# Fitting a nanobody to a protein adenylyltransferase

The surface this nanobody covers includes the face of a helix, a neighboring strand edge lined with aspartates, and a pair of phenylalanines. It belongs to a protein adenylyltransferase from Thermoplasmata, possibly a single domain of the full protein.

Target sequence: MEDTDVKIANVMDLESLGRSISPIAKRCNITGVFLFGSRARGDFDENSDYDLVVDVNDDYDIGDHVRFIDDVSKALGHDVDVITRRSLNDDRFSKDVLREMVHVC

Starting nanobody: QVQLQESGGGLVQAGGSLRLSCAASGREFDIPYSGWFRQAPGKEREFVATVEQSTDDTVYADFVKGRFTLSRDNAKNMVYLQMNSLKPEDTAVYYCGALASNSNSPPGATRLYWGQGTQVTVSS

In silico complex, binder last:
Amino acid sequence: MEDTDVKIANVMDLESLGRSISPIAKRCNITGVFLFGSRARGDFDENSDYDLVVDVNDDYDIGDHVRFIDDVSKALGHDVDVITRRSLNDDRFSKDVLREMVHVC
Amino acid sequence: QVQLQESGGGLVQAGGSLRLSCAASGREFDIPYSGWFRQAPGKEREFVATVEQSTDDTVYADFVKGRFTLSRDNAKNMVYLQMNSLKPEDTAVYYCGALASNSNSPPGATRLYWGQGTQVTVSS
């Protein structure tokens, strides 16, 4: 069943995703990475983007932000959308993200 | 959707100068950061320079060493890279990049957009 296959791949994908992203996050002043969106819900296809929430430290700057997006996109072979956690608020979208997001690294 | 088009590349002798231009079109959305990357044959793409729109903060890669200057003309929706004292090792395809969101991105998210690239060749 396709849903079962996606769930099995998601577990393995999360471990592999964490191994790929962790060294990139560390050199970019990122202290946590979370996946949300279709890849977190399991309703993605092979062309789907990665949607990420990141926790950052006080040293994080625009150079870090650009390098993180570029390096992760290269590592994953897909476009990557990034939101910092501090930009999330009380609106419905932010609540949905916080409910569905899964820790990656 | 943001579309970026580079121009100004070409063949130049070592020690020479080129000015790269990046025209942005279709930008109905906030583009707070733009900059330049480059890729030489057989090498990974590397960061060259970026600028933040509201602060004029610029970041240059270490290899630039004051030889390149990034600038903007907001009235023309243009970003420029002035490259002086060019060396053969500067030979690469130069890409304009932008951090932006679009209607398909989650609210508050940014991603990188790329142009098609412009070839810079520096002969010794």
């Amino acid at each position: 069943m396709e849903d079962t296959d996606v769930k099995i791949a998601n577990v393995m994908d999360l471990e592999s995703l964490g191994r790929s992203i962790s060294p990139i996050a560390k050199r970019c002043n990122i202290t946590g990475v979370f996946l949300f969106g279709s890849r977190a819900r399991g309703d993605f296809d092979e062309n789907s983007d990665y949607d990420l929430v990141v926790d950052v430290n006080d040293d994080y700057d625009i150079g870090d932000h650009v390098r993180f997006i570029d390096d992760v996109s290269k590592a994953l072979g897909h476009d990557v959308d990034v939101i910092t956690r501090r930009s999330l608020n009380d609106d419905r979208f932010s609540k949905d993200v916080l409910r569905e997001m899964v820790h990656v690294c | 959707q943001v579309q970026l088009q580079e121009s100004g590349g070409g063949l130049v002798q070592a020690g020479g100068s080129l000015r790269l231009s990046c025209a942005a079109s279709g930008r109905e959305f906030d583009i707070p950061y733009s900059g330049w990357f480059r890729q030489a044959p057989g090498k990974e793409r590397e960061f060259v320079a970026t600028v933040e729109q509201s602060t004029d903060d610029t970041v240059y890669a270490d290899f630039v060493k004051g030889r390149f200057t990034l600038s903007r003309d907001n009235a023309k929706n243009m970003v420029y890279l002035q490259m002086n004292s060019l060396k053969p090792e500067d030979t690469a395809v130069y890409y304009c990049g932008a951090l932006a969101s679009n209607s398909n991105s989650p609210p508050g998210a940014t991603r990188l957009y790329w142009g098609q690239g412009t070839q810079v060749t520096v002969s010794s």

Every complex here is a computer model, and every binding outcome is a prediction drawn from such models, not a measurement. Residues are numbered sequentially along each chain, without an antibody numbering scheme. Each trial edits the nanobody and is compared with the parent, the best design up to that point.

## CDR3 along the helix and strand

The binder's L99, in CDR3, rests against the target's helix at I62, H65 and V66. With L99Y, does the binder become less sticky? Yes, it is predicted to. The variant has no reliable pose, so its contacts are unknown, but a rigid aromatic ring may be too bulky here.

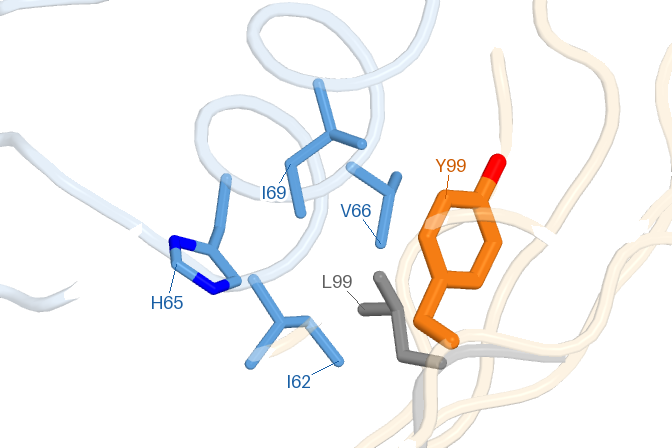
L99Y beside target I62, H65, V66 and I69, with the old side chain gray, the new one orange and target residues blue. In every panel, a dashed line is a polar contact in that particular model; the text goes by what most predictions agree on, which may be fewer bonds.

Further along CDR3, R111 forms salt bridges with the target's D49, D79 and D81. Would R111F disrupt binding? Yes, severely, by prediction. The model settles on no convincing placement, probably because phenylalanine offers no positive charge to these aspartates.

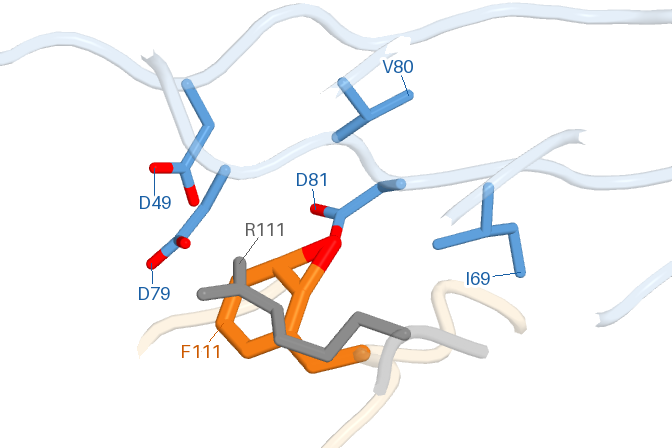
R111F with target D49, I69, D79, V80 and D81.

G108, also in CDR3, only grazes the target's V82 and I83. Would G108S bind less well than the parent? No, it is expected to bind about as well. Serine also brushes target S87 and F93, which seems too light a touch to matter. Elsewhere, the binder's V59 gains contact with G63, while its L99 and P106 shed some packing. The starting design remains the parent.

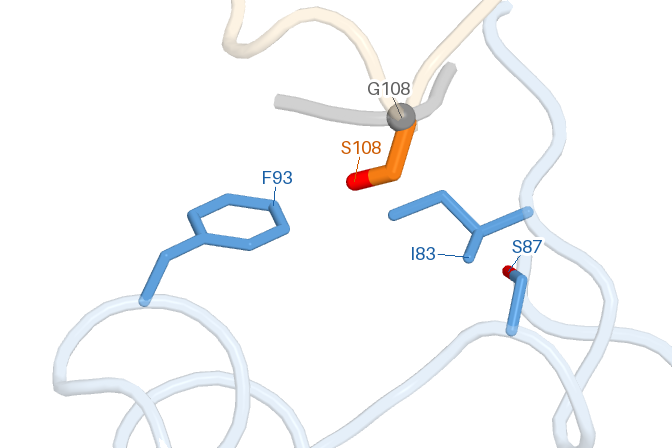
G108S with target I83, S87 and F93.

## CDR1 and CDR3 on either side of the interface

In CDR1, Y33 leans on the target's I62. Suppose Y33D is swapped in: is that an upgrade? Yes, a predicted upgrade, and it becomes the parent. Aspartate still touches I62, so the contacts do not explain the gain. A short polar side chain may simply sit more comfortably here than a large ring.

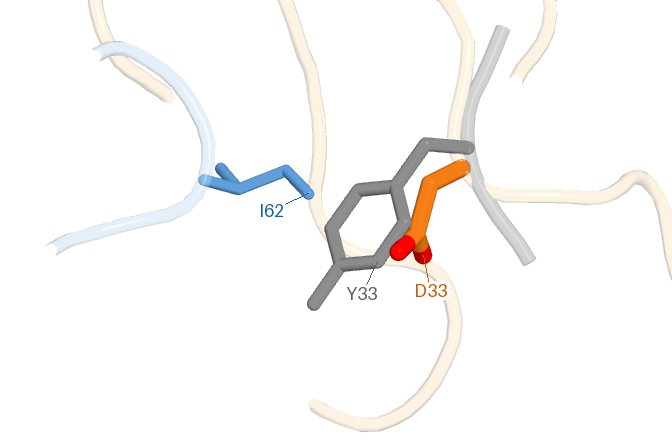
Y33D beside target I62.

Back in CDR3, R111 still pairs with target D49, D79 and D81. Could R111S weaken the interaction? Yes, it is predicted to weaken it greatly, and no dependable pose emerges. Serine is as uncharged as phenylalanine but far smaller, which points to the missing charge, more than to bulk, as their shared problem.

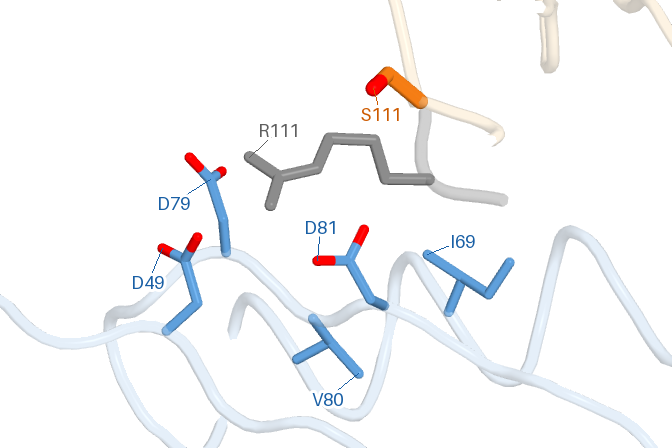
R111S laid onto the earlier design's pose, with target D49, I69, D79, V80 and D81.

S34, in CDR1, has no lasting contact with the target. Is binding tighter or looser after S34I? Tighter, the model predicts, so the parent now carries Y33D/S34I. Isoleucine makes no lasting contact either, and the binder's L99 leaves target I62. Any benefit is presumably indirect, perhaps from firmer packing within the nanobody beneath its loops.

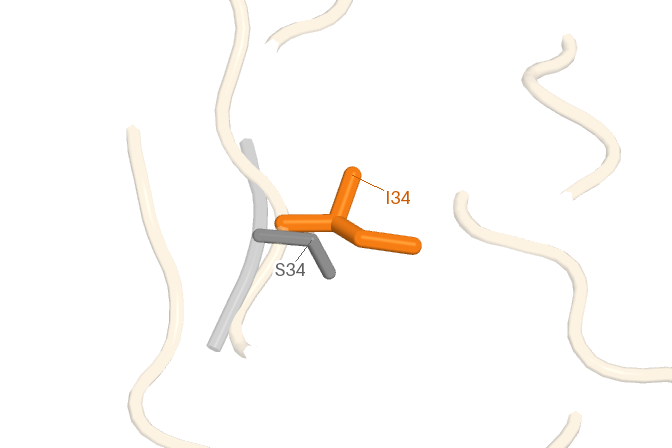
S34I, with no target residue near enough to be drawn.

The small CDR3 residue A109 lies against the target's D81 and I83. Does A109G make the binder less sticky? Yes, less sticky in the prediction. Glycine merely skims D81, V82 and I83, and although the binder's P106 reaches I83, its R111 stops packing against D79. Removing the methyl group probably costs contact and loosens the loop.

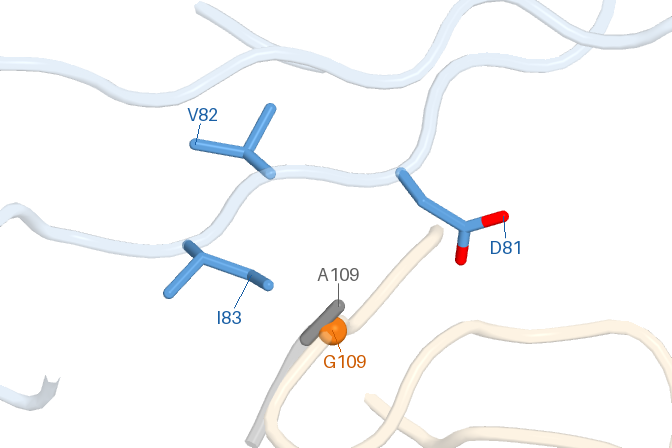
A109G with target D81, V82 and I83.

Consider again the binder's R111 among target D49, D79 and D81. Would R111Y disrupt binding? Yes, the computed loss is large. Tyrosine packs against D79 and hydrogen-bonds to it, but the salt bridges are gone. A neutral hydrogen bond appears to be a poor substitute for a positive charge in so acidic a patch.

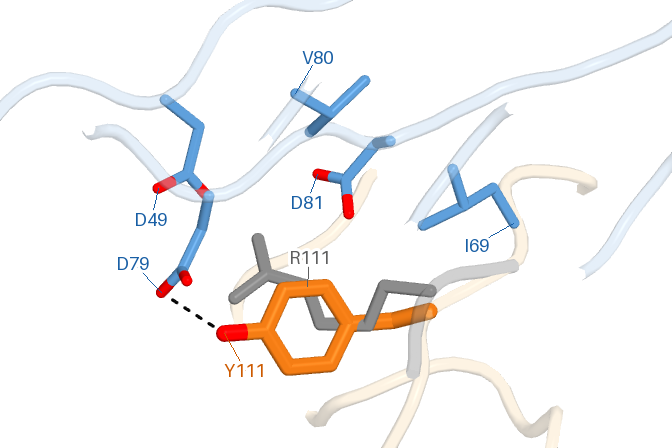
R111Y with target D49, I69, D79, V80 and D81.

Next door in CDR3, L112 nestles against the target's V66, I69 and D70. Would L112F bind less well than the parent? Yes, it is predicted to bind much less well. Phenylalanine touches the same residues, but the salt bridge from binder E44 to target K74 disappears, as does R111's packing against D79. The larger ring may wedge the partners out of their best alignment.

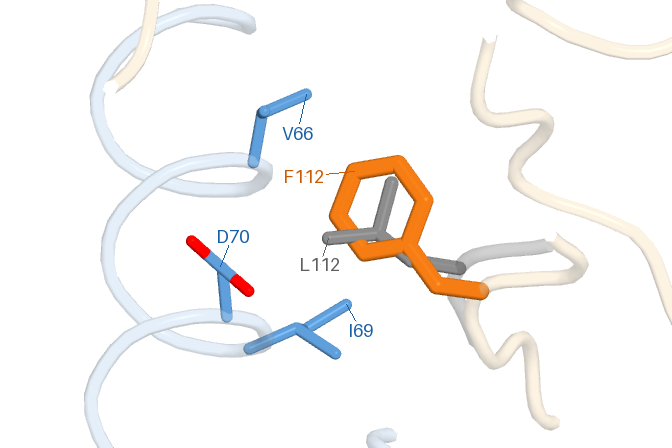
L112F with target V66, I69 and D70.

The parent's D33, in CDR1, touches the target's I62. If D33I goes in, is that an upgrade? No, it is a steep predicted downgrade. Isoleucine keeps the I62 contact, but the framework's F37, R45 and F47 lose their contacts with target D70, K74 and V66, respectively. The binder's E44 also comes near the like-charged target D71. A hydrophobic residue at position 33 may shift how the whole nanobody sits, which would fit aspartate also outdoing tyrosine.

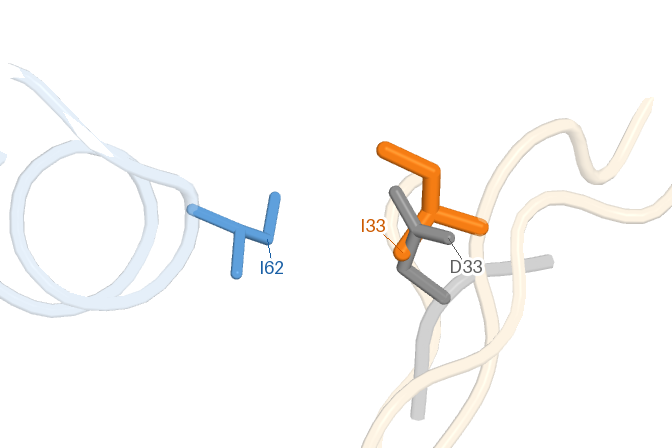
D33I beside target I62.

## CDR2 at the start of the helix, and the tip of CDR3

D57, in CDR2, makes only glancing contact with the target's I62. Could D57S weaken the interaction? That is unlikely, as predicted binding stays similar. Serine has no persistent target contact, suggesting that this rim position contributes little. The edit is not kept.

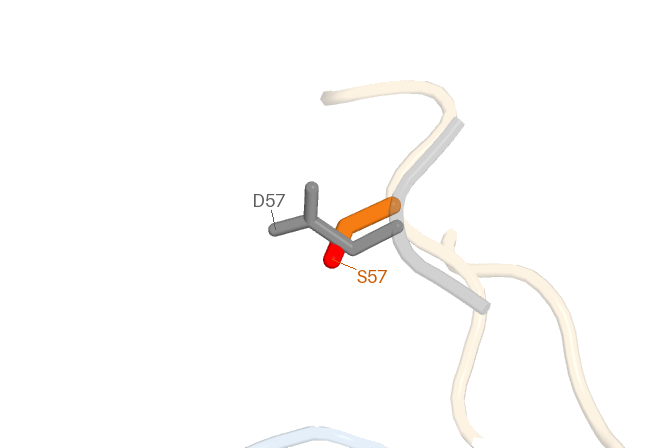
D57S, with no target residue close enough to appear.

In CDR3, S105 hydrogen-bonds to the target's D81. Is binding tighter or looser with S105R? It is predicted to be looser. Arginine packs against D81 and forms salt bridges with D49 and D81, but the binder's R111 already serves both. The newcomer may crowd it and repel its charge.

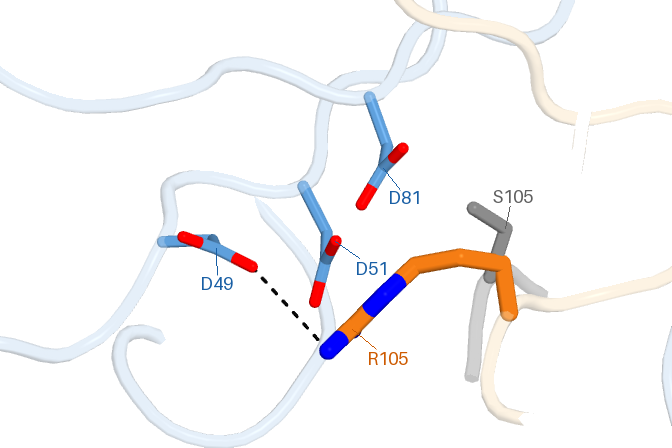
S105R with target D49, D51 and D81.

V59, in CDR2, sits against the target's G63. With V59K, does the binder become less sticky? Yes, according to the prediction. Lysine keeps G63 and gains packing and a salt bridge with target D61, while the binder's L99 returns to I62. However, binder E44 loses its salt bridge to K74. The new charge pair may not repay the cost of pinning down a flexible lysine and giving up the old pair.

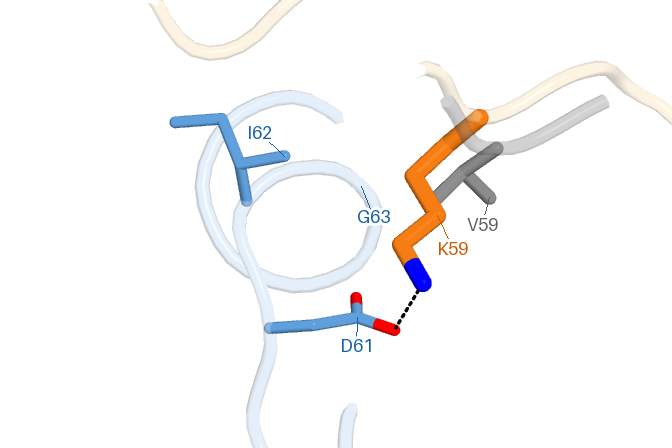
V59K with target D61, I62 and G63.

Return to the binder's A109, whose methyl group meets target D81 and I83. Would A109W disrupt binding? No, predicted binding looks undisturbed, and the parent stays as it is. Tryptophan spreads across target F36, D51, L52, V53, D81, I83 and V97, but the binder's P106 loses F36 and its P107 loses F93. The ring seems to trade the prolines' contacts for its own, with no net gain.

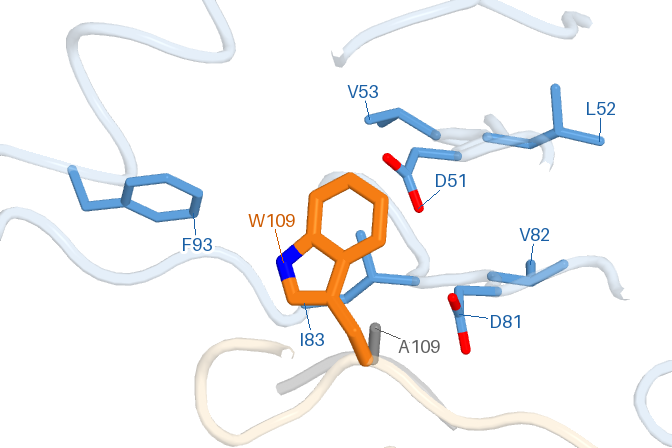
A109W with target D51, L52, V53, D81, V82, I83 and F93.

E52, in CDR2, lies against the target's I62. Would E52I bind less well than the parent? Yes, far less well in the model. Isoleucine still meets I62, now joined by the binder's V59 and L99. Meanwhile, framework F37 lets go of target D70, and framework F47 leaves V66 and R67. As with D33I, extra hydrophobic surface near I62 may draw the nanobody away from its framework contacts.

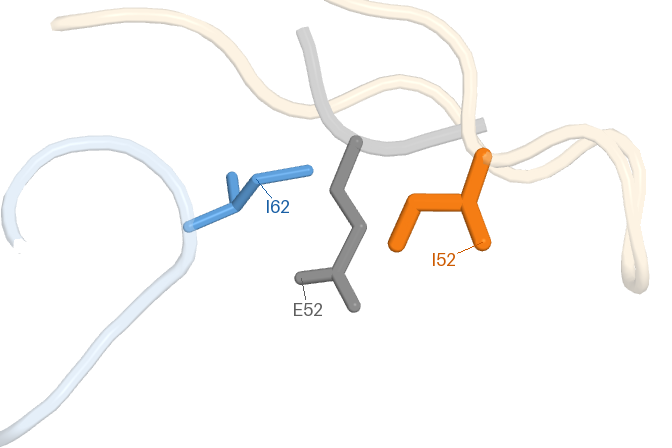
E52I beside target I62.

T50, another CDR2 residue, also touches the target's I62. Would swapping in T50S be an upgrade? No, it is a predicted downgrade. Serine retains that contact, so the cause is unclear, though threonine's extra methyl group may give a snugger fit.

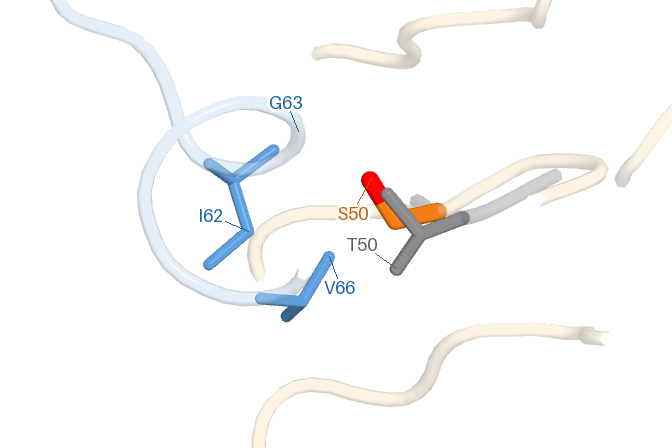
T50S with target I62, G63 and V66.

At the tip of CDR3, P107 rests on the target's F93. Could P107M weaken the interaction? Yes, the prediction is that it does. Methionine keeps F93 and adds target I83, but proline's ring restricts the backbone, and losing that restraint probably outweighs the added contact.

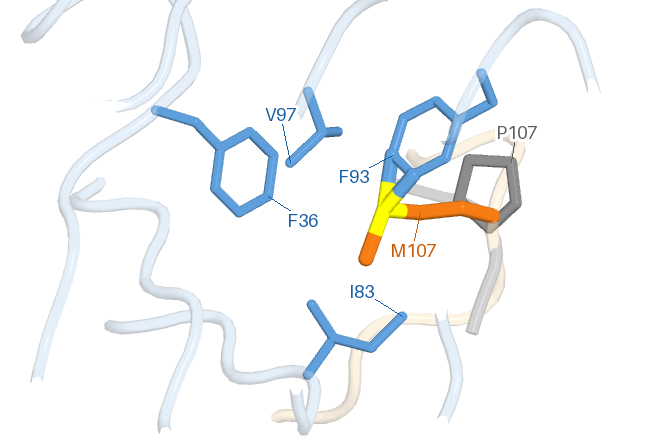
P107M with target F36, I83, F93 and V97.

## What this target wants

The best design overall carries Y33D/S34I and is predicted to bind far better than the starting nanobody, with a confidently modeled interface.

Its sequence: QVQLQESGGGLVQAGGSLRLSCAASGREFDIPDIGWFRQAPGKEREFVATVEQSTDDTVYADFVKGRFTLSRDNAKNMVYLQMNSLKPEDTAVYYCGALASNSNSPPGATRLYWGQGTQVTVSS

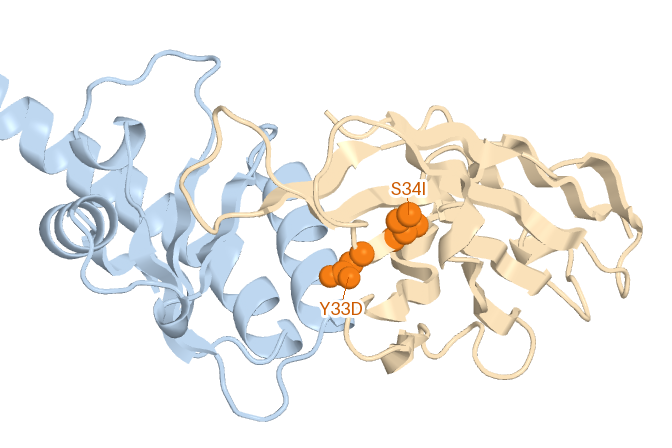
The whole final complex, with the target pale blue, the binder pale orange and the side chains that differ from the start as orange spheres.

Above all, the predictions favor a positive charge facing the target's D49, D79 and D81, supplied by the binder's R111. Every neutral replacement tried fares much worse. Around it, they favor a small hydrogen-bonding S105, a rigid P107 and at least a methyl group at position 109. The binder's P106 packs against target F36 and F93, and its T110 hydrogen-bonds to H65 and the V82 backbone, though neither was edited.

Along the target's helix, the predictions favor leucine over aromatic rings at binder positions 99 and 112. The framework extends this contact, with F37, F47 and W114 covering the stretch from target V66 to D70, and E44 and R45 pairing with K74 and D70. Near target I62, the preferred binder residues are the acidic D33 and E52, the branched T50 and V59, and I34 set back from the interface.

The models argue against isoleucine at positions 33 and 52, and against extra positive charges at 59 and 105. They show little preference among the residues tried at 57 and 108. On this surface, a new contact is not enough to improve predicted binding, so check what each edit costs the rest of the interface.